Client: The target is a DUF4188 domain-containing protein from Actinomycetes, possibly just one domain of it. Its sequence is: MADPQAVNMYRLTVAGPPGTRPEKGAVSGRHAADTDGDVTLFLIGLRLNRWRSIGAGLRVVRAMLRLLAGLHDDHESGYRGHRILFGPSPREVMVLQYWDGEDRLRAFATDPGHEHREAWRMFEQMARSGQGVGLWHEIYRVPPGGASSFYRDTPPIGLAAVAGLAPKPRGRRIRAHT

The starting design is a 68-residue minibinder: QTNAEKDAQLLRFLLALLRAVQQGQKVSIDIEYAKDADGDPYARLTLRDKDENVLISVIIYLDDDDDQ

The two are predicted to dock like this:
Amino acid sequence: MADPQAVNMYRLTVAGPPGTRPEKGAVSGRHAADTDGDVTLFLIGLRLNRWRSIGAGLRVVRAMLRLLAGLHDDHESGYRGHRILFGPSPREVMVLQYWDGEDRLRAFATDPGHEHREAWRMFEQMARSGQGVGLWHEIYRVPPGGASSFYRDTPPIGLAAVAGLAPKPRGRRIRAHT
Amino acid sequence: QTNAEKDAQLLRFLLALLRAVQQGQKVSIDIEYAKDADGDPYARLTLRDKDENVLISVIIYLDDDDDQ
Repeated sequence: MADPQAVNMYRLTVAGPPGTRPEKGAVSGRHAADTDGDVTLFLIGLRLNRWRSIGAGLRVVRAMLRLLAGLHDDHESGYRGHRILFGPSPREVMVLQYWDGEDRLRAFATDPGHEHREAWRMFEQMARSGQGVGLWHEIYRVPPGGASSFYRDTPPIGLAAVAGLAPKPRGRRIRAHT
Repeated sequence: QTNAEKDAQLLRFLLALLRAVQQGQKVSIDIEYAKDADGDPYARLTLRDKDENVLISVIIYLDDDDDQ
């Protein structure tokens, strides 16, 4: 069984939407992300299946960093932010990306005029080769009303990093106005 | 910075991370995307221990270059 501490030892990468200032410290009190959905999640991951394939793994990581840096600079792509997650084993890394829509994500992935095309080509090549590096991805479309969240005494991470925090409704009890 | 040099920096970072995990250290990873004074994009990867001391920090330039 994977070591749960290995998963908990890796945290936080800093990458928010262009033009936002990242919140560094815990935000006191109960909050939710300031959205209820209408976001596309893109999960893409790498698993080093054989240690001697580390060179291939490094090339994939380099390509992903180049792709994420380009997204960080691109205010019009529909990209909202990402978080890099390591673990549960040291062989595994994944990137969780937030996008305005699946169509925006797919348009970015197919744009022939950008260096990110090279990163996608490297992913495609690695998938065909099977050379001890496993690659996977998942896309989730979250409709309006489809997201529920809770944050207490934490920085705005995850969905809140891209949508901001709003006070949690527990303090918003329904009162009868007669 | 050549692709081989970028990969070497990534390897240095990975080895430091693996050593810390093997030793049972609680660590955190920070990635900063920035541009240098000439406008060249890079990523800085920083590994910190539980007391926020830097264990290693590497810079990976992200511009295109010719693969060997």

What is the site like?

Consultant: It combines hydrophobic side chains from helices, strands and loops with several charged ones, and the binder meets it mainly through its first helix and first strand. All the structures and binding outcomes here are computed, not measured.

Client: The first candidate has the swaps Leu18Ile, Val21His and Tyr33Phe. Originally Leu18 touches target Pro90, Val21 grazes Met9, and Tyr33 lies against Leu68 and Ala69 while hydrogen-bonding to His82. What happens?

Consultant: It is predicted to bind better and becomes the running best. In a shifted pose, Phe33 forms backbone hydrogen bonds with target Met9 and Tyr10, Ile18 reaches Trp51, and His21 meets Pro90. Backbone pairing and fuller cover of the proline may both help, but no swap is isolated.

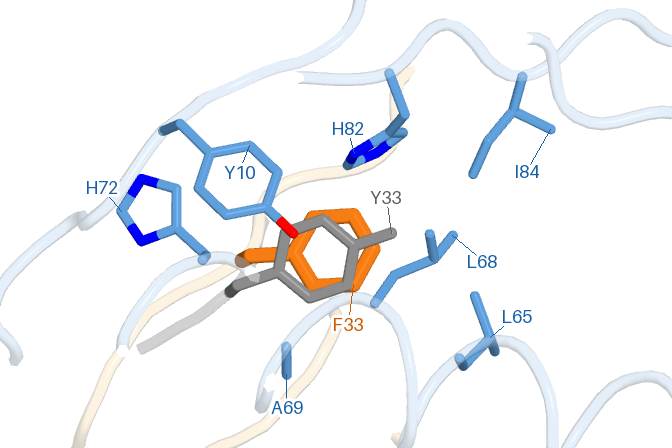
Tyr33Phe near target Tyr10, Leu65 and His82, with the old side chain gray, the new one orange and target residues blue. Dashes in these pictures mark polar contacts in a single prediction; a bond that most other predictions lack is treated as absent in the text.

Client: On that design, what about Leu14Tyr, Ile18Leu and Lys50Glu? Leu14 touches target Ile54, Ile18 touches Trp51 and Pro90, and the binder's Lys50 has no steady partner.

Consultant: The modelled interaction gets stronger, making this the running best. The pose shifts, and Tyr14 spans target Trp51, Ile54 and Pro90, hydrogen-bonding to the proline's backbone. Leu18 keeps the same partners and Glu50 has none, so the likeliest contributor is tyrosine, a broad ring with a polar tip.

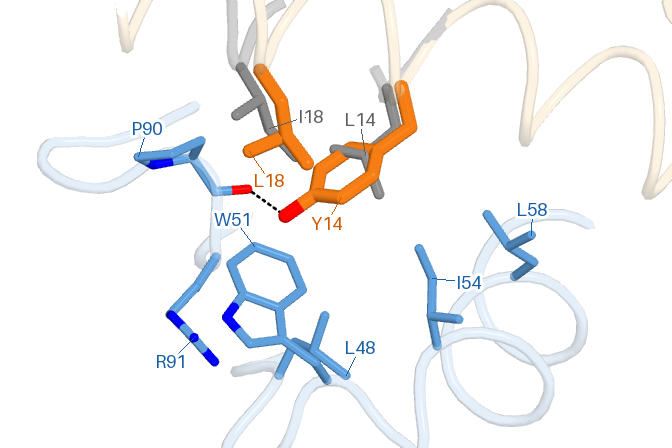
Leu14Tyr and Ile18Leu beside target Trp51, Ile54 and Pro90.

Client: Next come Lys6Tyr, Leu11Ile and Ala34Arg. Lys6 rests on target Arg62 and Leu11 on Leu58, while Ala34 makes no lasting contact.

Consultant: This candidate is predicted to bind far worse. The binder shifts, bringing Tyr6 to target Trp51 and Ile11 to Pro90. Its Asn3 and Asp7 lose their hydrogen bond and salt bridge to Arg62, which probably unmoors the helix.

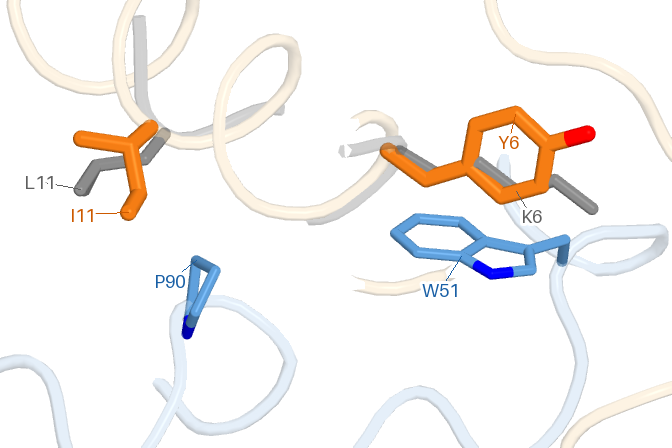
Leu11Ile and Lys6Tyr near target Trp51 and Pro90, with the old binder laid onto the new pose.

Client: And Tyr14Trp, His21Trp and Gln22Glu? Tyr14 sits among target Trp51, Ile54 and Pro90, His21 touches Pro90, and Gln22 is free.

Consultant: The modelled interaction gets much weaker. Trp14 keeps the backbone hydrogen bond but leaves target Trp51 for Leu48 and Leu58, while Trp21 spreads from Gly87 to Pro90. The larger rings may fit less well, though the contacts don't explain so large a drop.

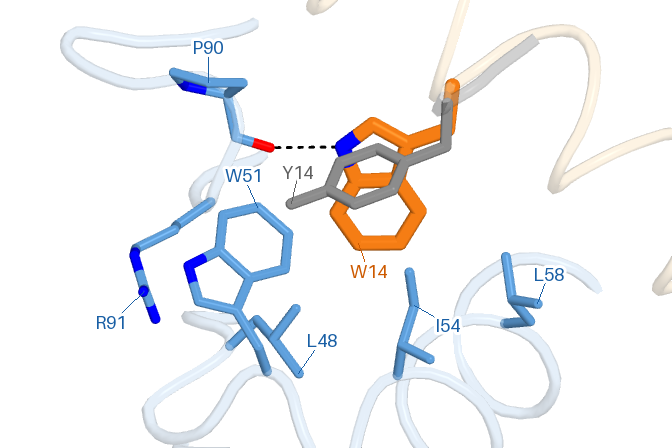
Tyr14Trp among target Leu48, Trp51, Ile54 and Pro90.

Client: What of Leu10Met, Tyr14Phe and Glu52Arg? Leu10 touches target Val61 and Arg62, Tyr14 hydrogen-bonds to Pro90, and Glu52 brushes Arg11.

Consultant: It is predicted to bind worse. Phe14 retains the hydrophobic neighbours but has no hydroxyl for that bond. As the pose shifts, binder Met10 and Asn3 are out of contact with target Arg62. Either loss could be responsible.

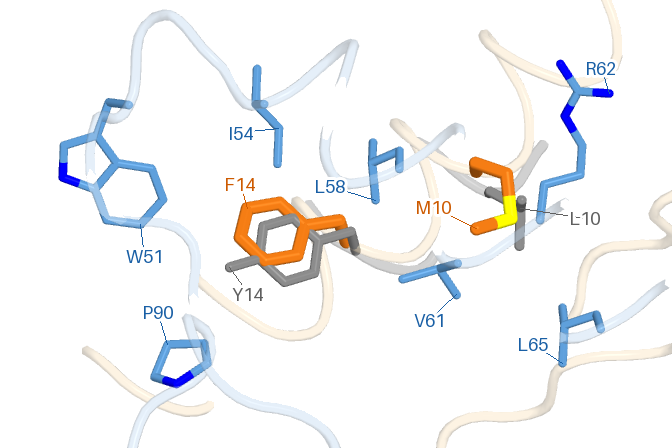
Tyr14Phe and Leu10Met near target Trp51, Val61, Arg62 and Pro90.

Client: Take Asp7Arg, Leu17Tyr and Val27Met. Asp7 forms a salt bridge with target Arg62, Leu17 has no steady partner, and Val27 skims Asn8 and Met9.

Consultant: Here the modelled interaction gets weaker. The binder adopts a different pose, with Arg7 on target Trp51 and both Tyr17 and Met27 on target Val14. Reversing the charge that faces Arg62 plausibly disfavors the earlier arrangement.

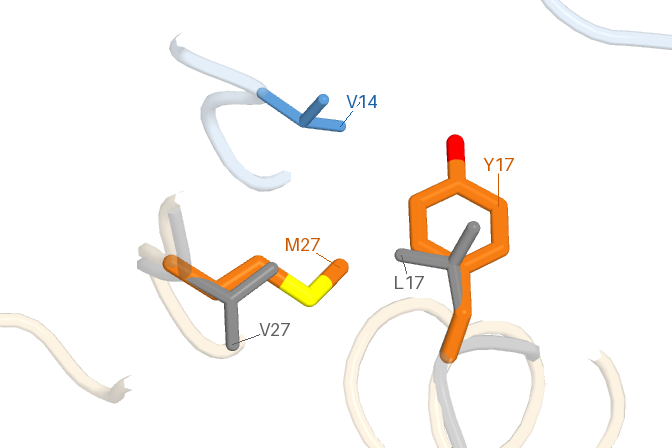
Val27Met and Leu17Tyr by target Val14, with the old binder laid onto the new pose.

Client: How do Glu32Ile, Ala34Val and Asp64Ser fare? Of the old residues, only Asp64 engages the target, through a salt bridge to Arg66.

Consultant: Predicted binding is about the same, so the running best stays. Ile32 and Val34 find no steady partner, and Ser64 only grazes target Arg66 and His114. That loop's salt bridge appears dispensable, perhaps because water competes for the charges.

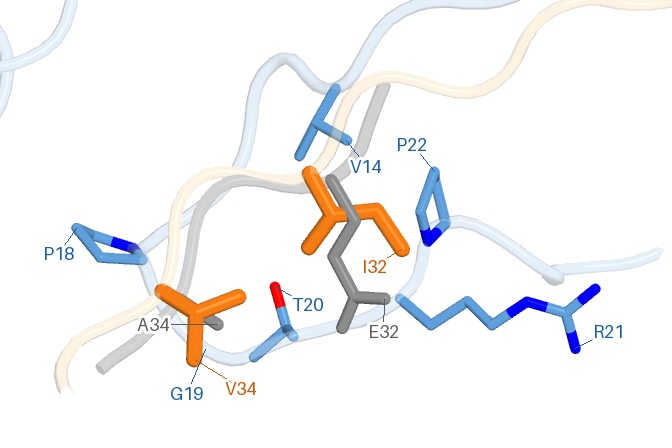
Glu32Ile and Ala34Val with target Val14, Pro18 and Arg21.

Client: Then Lys6Tyr, Gly24Ile and Val27Gln? Lys6 leans on target Arg62, Gly24 lightly touches target Pro4 and Ala6, and Val27 skims Asn8 and Met9.

Consultant: The candidate is predicted to bind far worse. It has no reliable placement on the target, so contacts can't explain the result. Replacing a flexible loop glycine with a branched residue might strain the binder, but that is conjecture.

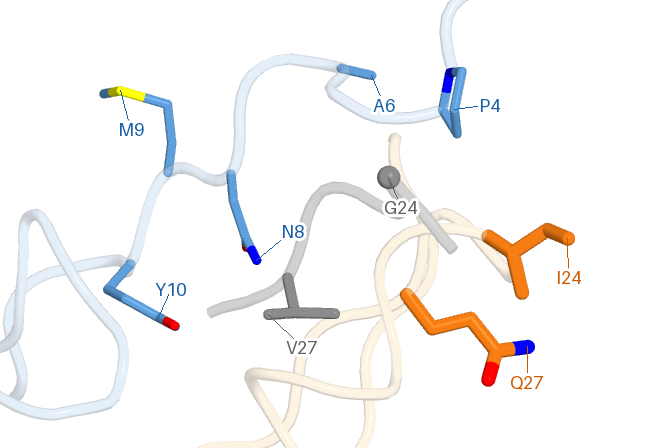
Gly24Ile and Val27Gln near target Pro4, Ala6, Asn8 and Met9, with the variant laid onto the earlier pose.

Client: Consider Tyr14Ile, Ile31Tyr and Asp64His. Tyr14 covers target Trp51, Ile54 and Pro90, and Asp64 pairs with Arg66. Ile31 nestles against target Leu65 and Phe86, its backbone hydrogen-bonded to Thr13.

Consultant: A much weaker modelled interaction results. Ile14 scarcely reaches the target, Tyr31 turns to His82 and Ile84, and His64 meets Glu115. Giving up hydrophobic contacts on both helix and strand probably outweighs Tyr31's new hydrogen bond to His82.

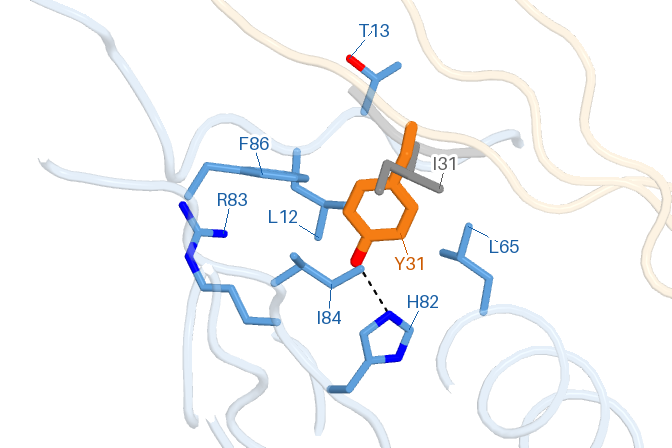
Ile31Tyr among target Thr13, Leu65, His82 and Phe86.

Client: What about Tyr14Trp with Ser28Tyr and Ile31Thr? Tyr14 and Ile31 start with those same partners, and Ser28 touches target Arg11.

Consultant: This is predicted to bind far worse. In a shifted pose, Trp14 reaches target Leu48, Val61 and Val93 but loses Trp51. Tyr28 has no steady contact, and Thr31 only brushes target Val14 and Ile84. A small polar threonine likely serves that hydrophobic surface poorly.

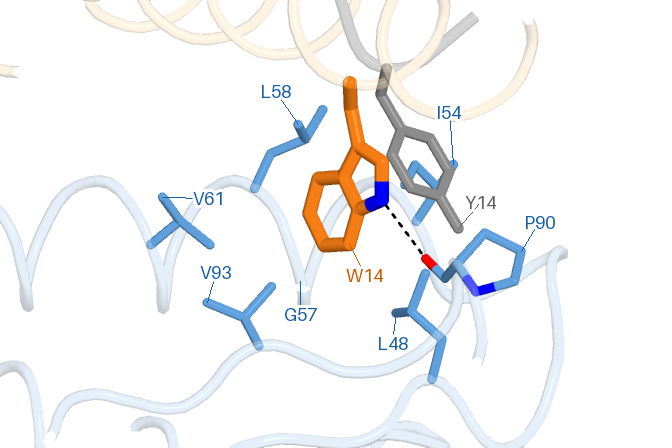
Tyr14Trp with target Leu48, Ile54, Val61 and Val93.

Client: And Ser28Gln, Ile29Gly and Lys35Leu? Along the binder's strand, Ser28 meets target Arg11, Ile29 lies on Phe86, and Lys35 forms a salt bridge with Asp73.

Consultant: The modelled interaction gets far weaker. The pose shifts and those contacts vanish, leaving Gly29 just grazing target Leu12 and Thr13. Glycine offers no side chain to Phe86 and tends to destabilize strands, which may compound the lost charge pair.

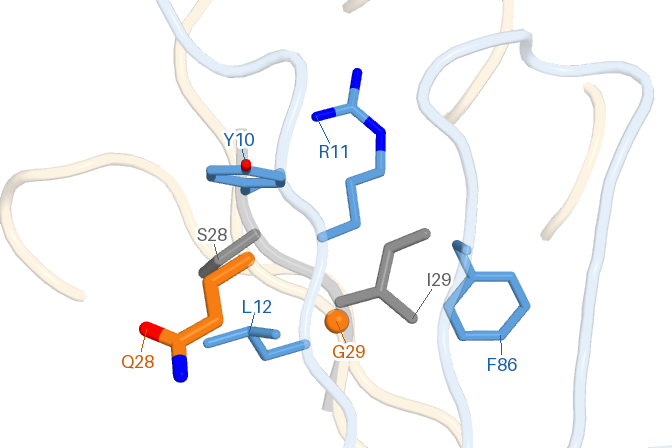
Ile29Gly and Ser28Gln near target Arg11, Leu12 and Phe86.

Client: Suppose Tyr14Trp, His21Trp and Ser28Tyr come together. Tyr14 and His21 share target Pro90, and Ser28 touches Arg11.

Consultant: That combination is predicted to bind much worse. The pose shifts, yet Trp14 keeps target Trp51, Ile54 and the hydrogen bond. Trp21 adds target Val14 and Ala15, while Tyr28 makes only glancing contact. The extra bulk may disturb the fit, but the contacts give no clear cause.

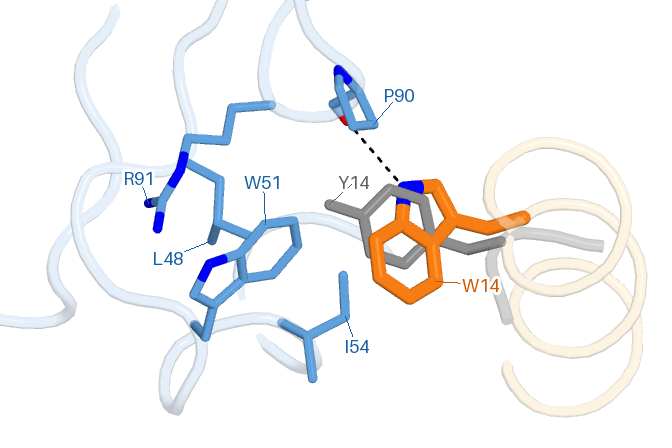
Tyr14Trp beside target Trp51, Ile54 and Pro90.

Client: What follows from Gly24Glu, Lys35His and Asp67Tyr? Gly24 brushes target Pro4 and Ala6, Lys35 pairs with Asp73, and binder Asp67 is unengaged.

Consultant: The modelled interaction weakens. Tyr67 gains contact with target Arg66, but Glu24 has no partner and His35 hardly reaches Asp73. Histidine, shorter and mostly neutral, is probably a poor substitute in that salt bridge.

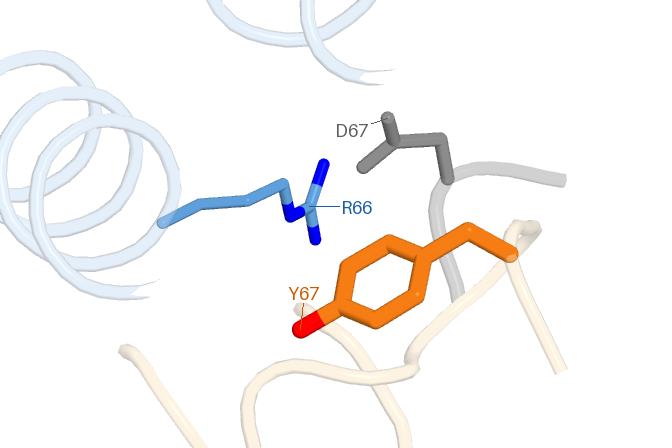
Asp67Tyr by target Arg66, with the old binder laid onto the new pose.

Client: Now Leu10Tyr, Ala34Val and Asp63Ser. Leu10 sits against target Val61 and Arg62, Ala34 is free, and Asp63 grazes Arg66.

Consultant: It is predicted to bind worse. The pose is different, with binder Tyr10 among target Leu48, Trp51, Ile54 and Arg91, Val34 on target Val7, and Ser63 unengaged. Tyrosine may be too large for the leucine's place.

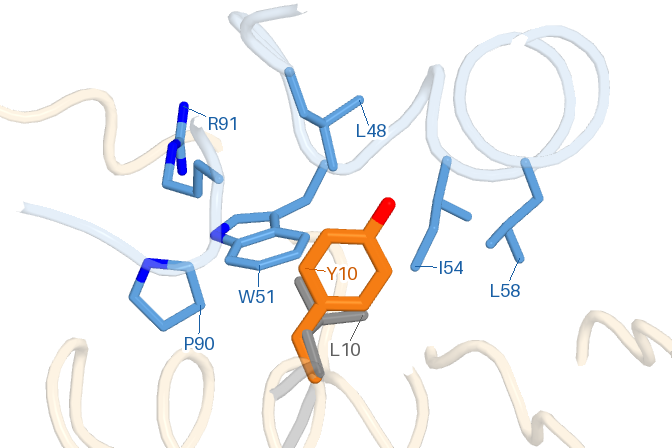
Leu10Tyr near target Leu48, Trp51, Ile54 and Arg91, with the old binder laid onto the new pose.

Client: How about Leu11Ile, Gln25Met and Phe33Ile? Leu11 touches target Leu58, Gln25 has no steady partner, and Phe33 covers Leu65, Leu68 and Ala69.

Consultant: The modelled interaction gets weaker. With the pose shifted, Ile33 retains only target Ala69, Ile11 skims Leu58, and Met25 skims Val7. Isoleucine seems to lack the reach of the residues it replaces, despite being hydrophobic too.

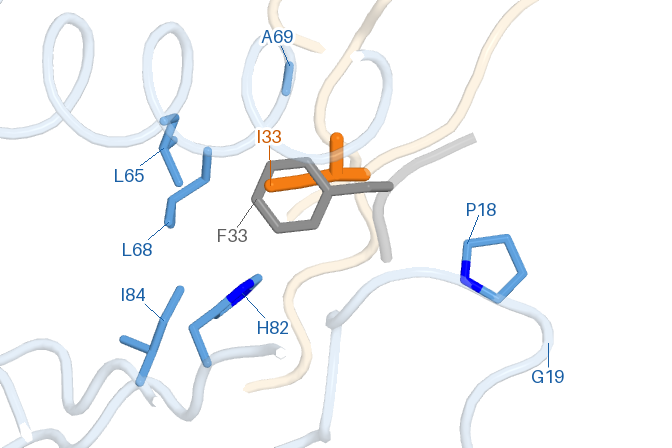
Phe33Ile facing target Leu65, Leu68 and Ala69.

Client: And His21Val, Gln22Glu and Ser28Glu? His21 rests on target Pro90 and Ser28 on Arg11, while Gln22 is free.

Consultant: Predicted binding is essentially unchanged, and the swaps are not kept. After a shift, Val21 meets target Asn8 and Tyr10, with a backbone hydrogen bond to Asn8, while the glutamates touch only lightly. The new contacts may offset the lost ones.

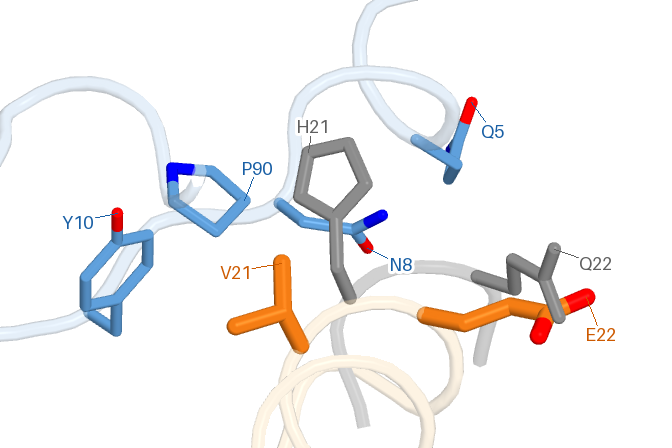
His21Val and Gln22Glu near target Asn8, Tyr10 and Pro90.

Client: What about Tyr14Met, His21Val and Lys26Glu? Tyr14 spans target Trp51, Ile54 and Pro90, His21 also meets Pro90, and Lys26 has no lasting contact.

Consultant: This candidate is predicted to bind far worse. The pose shifts, Met14 merely brushes target Leu58 and Pro90, Val21 loses contact, and Glu26 grazes Pro17. Since His21Val is tolerated in another combination, losing the tyrosine is the likelier cause.

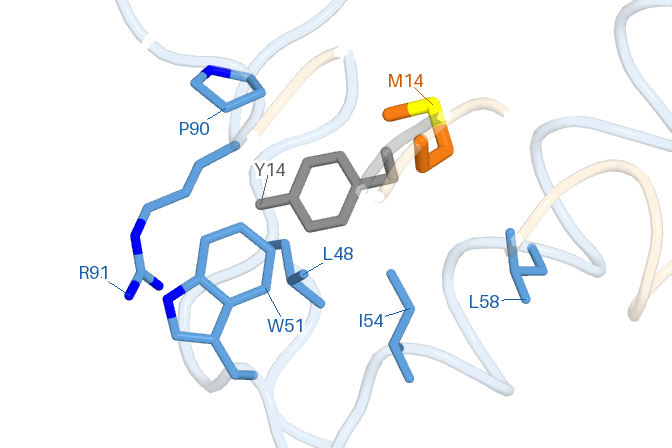
Tyr14Met among target Trp51, Ile54, Leu58 and Pro90.

Client: Which design is best overall?

Consultant: The second candidate, which is predicted to bind far better than the start. It carries Leu14Tyr, Val21His, Tyr33Phe and Lys50Glu, with Leu18 restored: QTNAEKDAQLLRFYLALLRAHQQGQKVSIDIEFAKDADGDPYARLTLRDEDENVLISVIIYLDDDDDQ

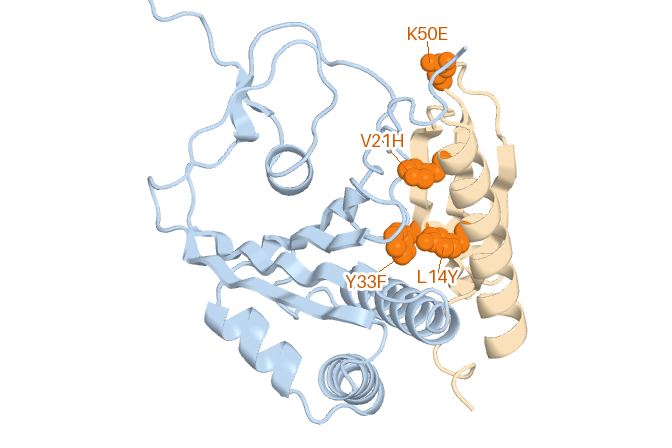
The final complex, with the target pale blue, the binder pale orange and side chains that differ from the start as orange spheres.

Client: So what does this target want from a binder?

Consultant: The swaps come in groups, so individual roles are inferred. On the binder's helix, the predictions favor Tyr14, its ring against target Trp51 and Ile54 and its hydroxyl toward Pro90's backbone. They also favor leucines at 10, 11 and 18, with Asn3, Lys6 and an acidic Asp7 around target Arg62.

On the strand, they favor hydrophobic Ile29 and Ile31 against target Phe86, aromatic Phe33 across Leu65, Leu68 and Ala69, and a positive Lys35 opposite Asp73. Binder positions 21, 28, 32, 34 and 64 tolerate some change.

The predictions disfavor every candidate that replaces Tyr14, even with phenylalanine or tryptophan. They also argue against tyrosine at binder positions 6 or 10, a positive charge at 7, and shrinking the strand's hydrophobic side chains.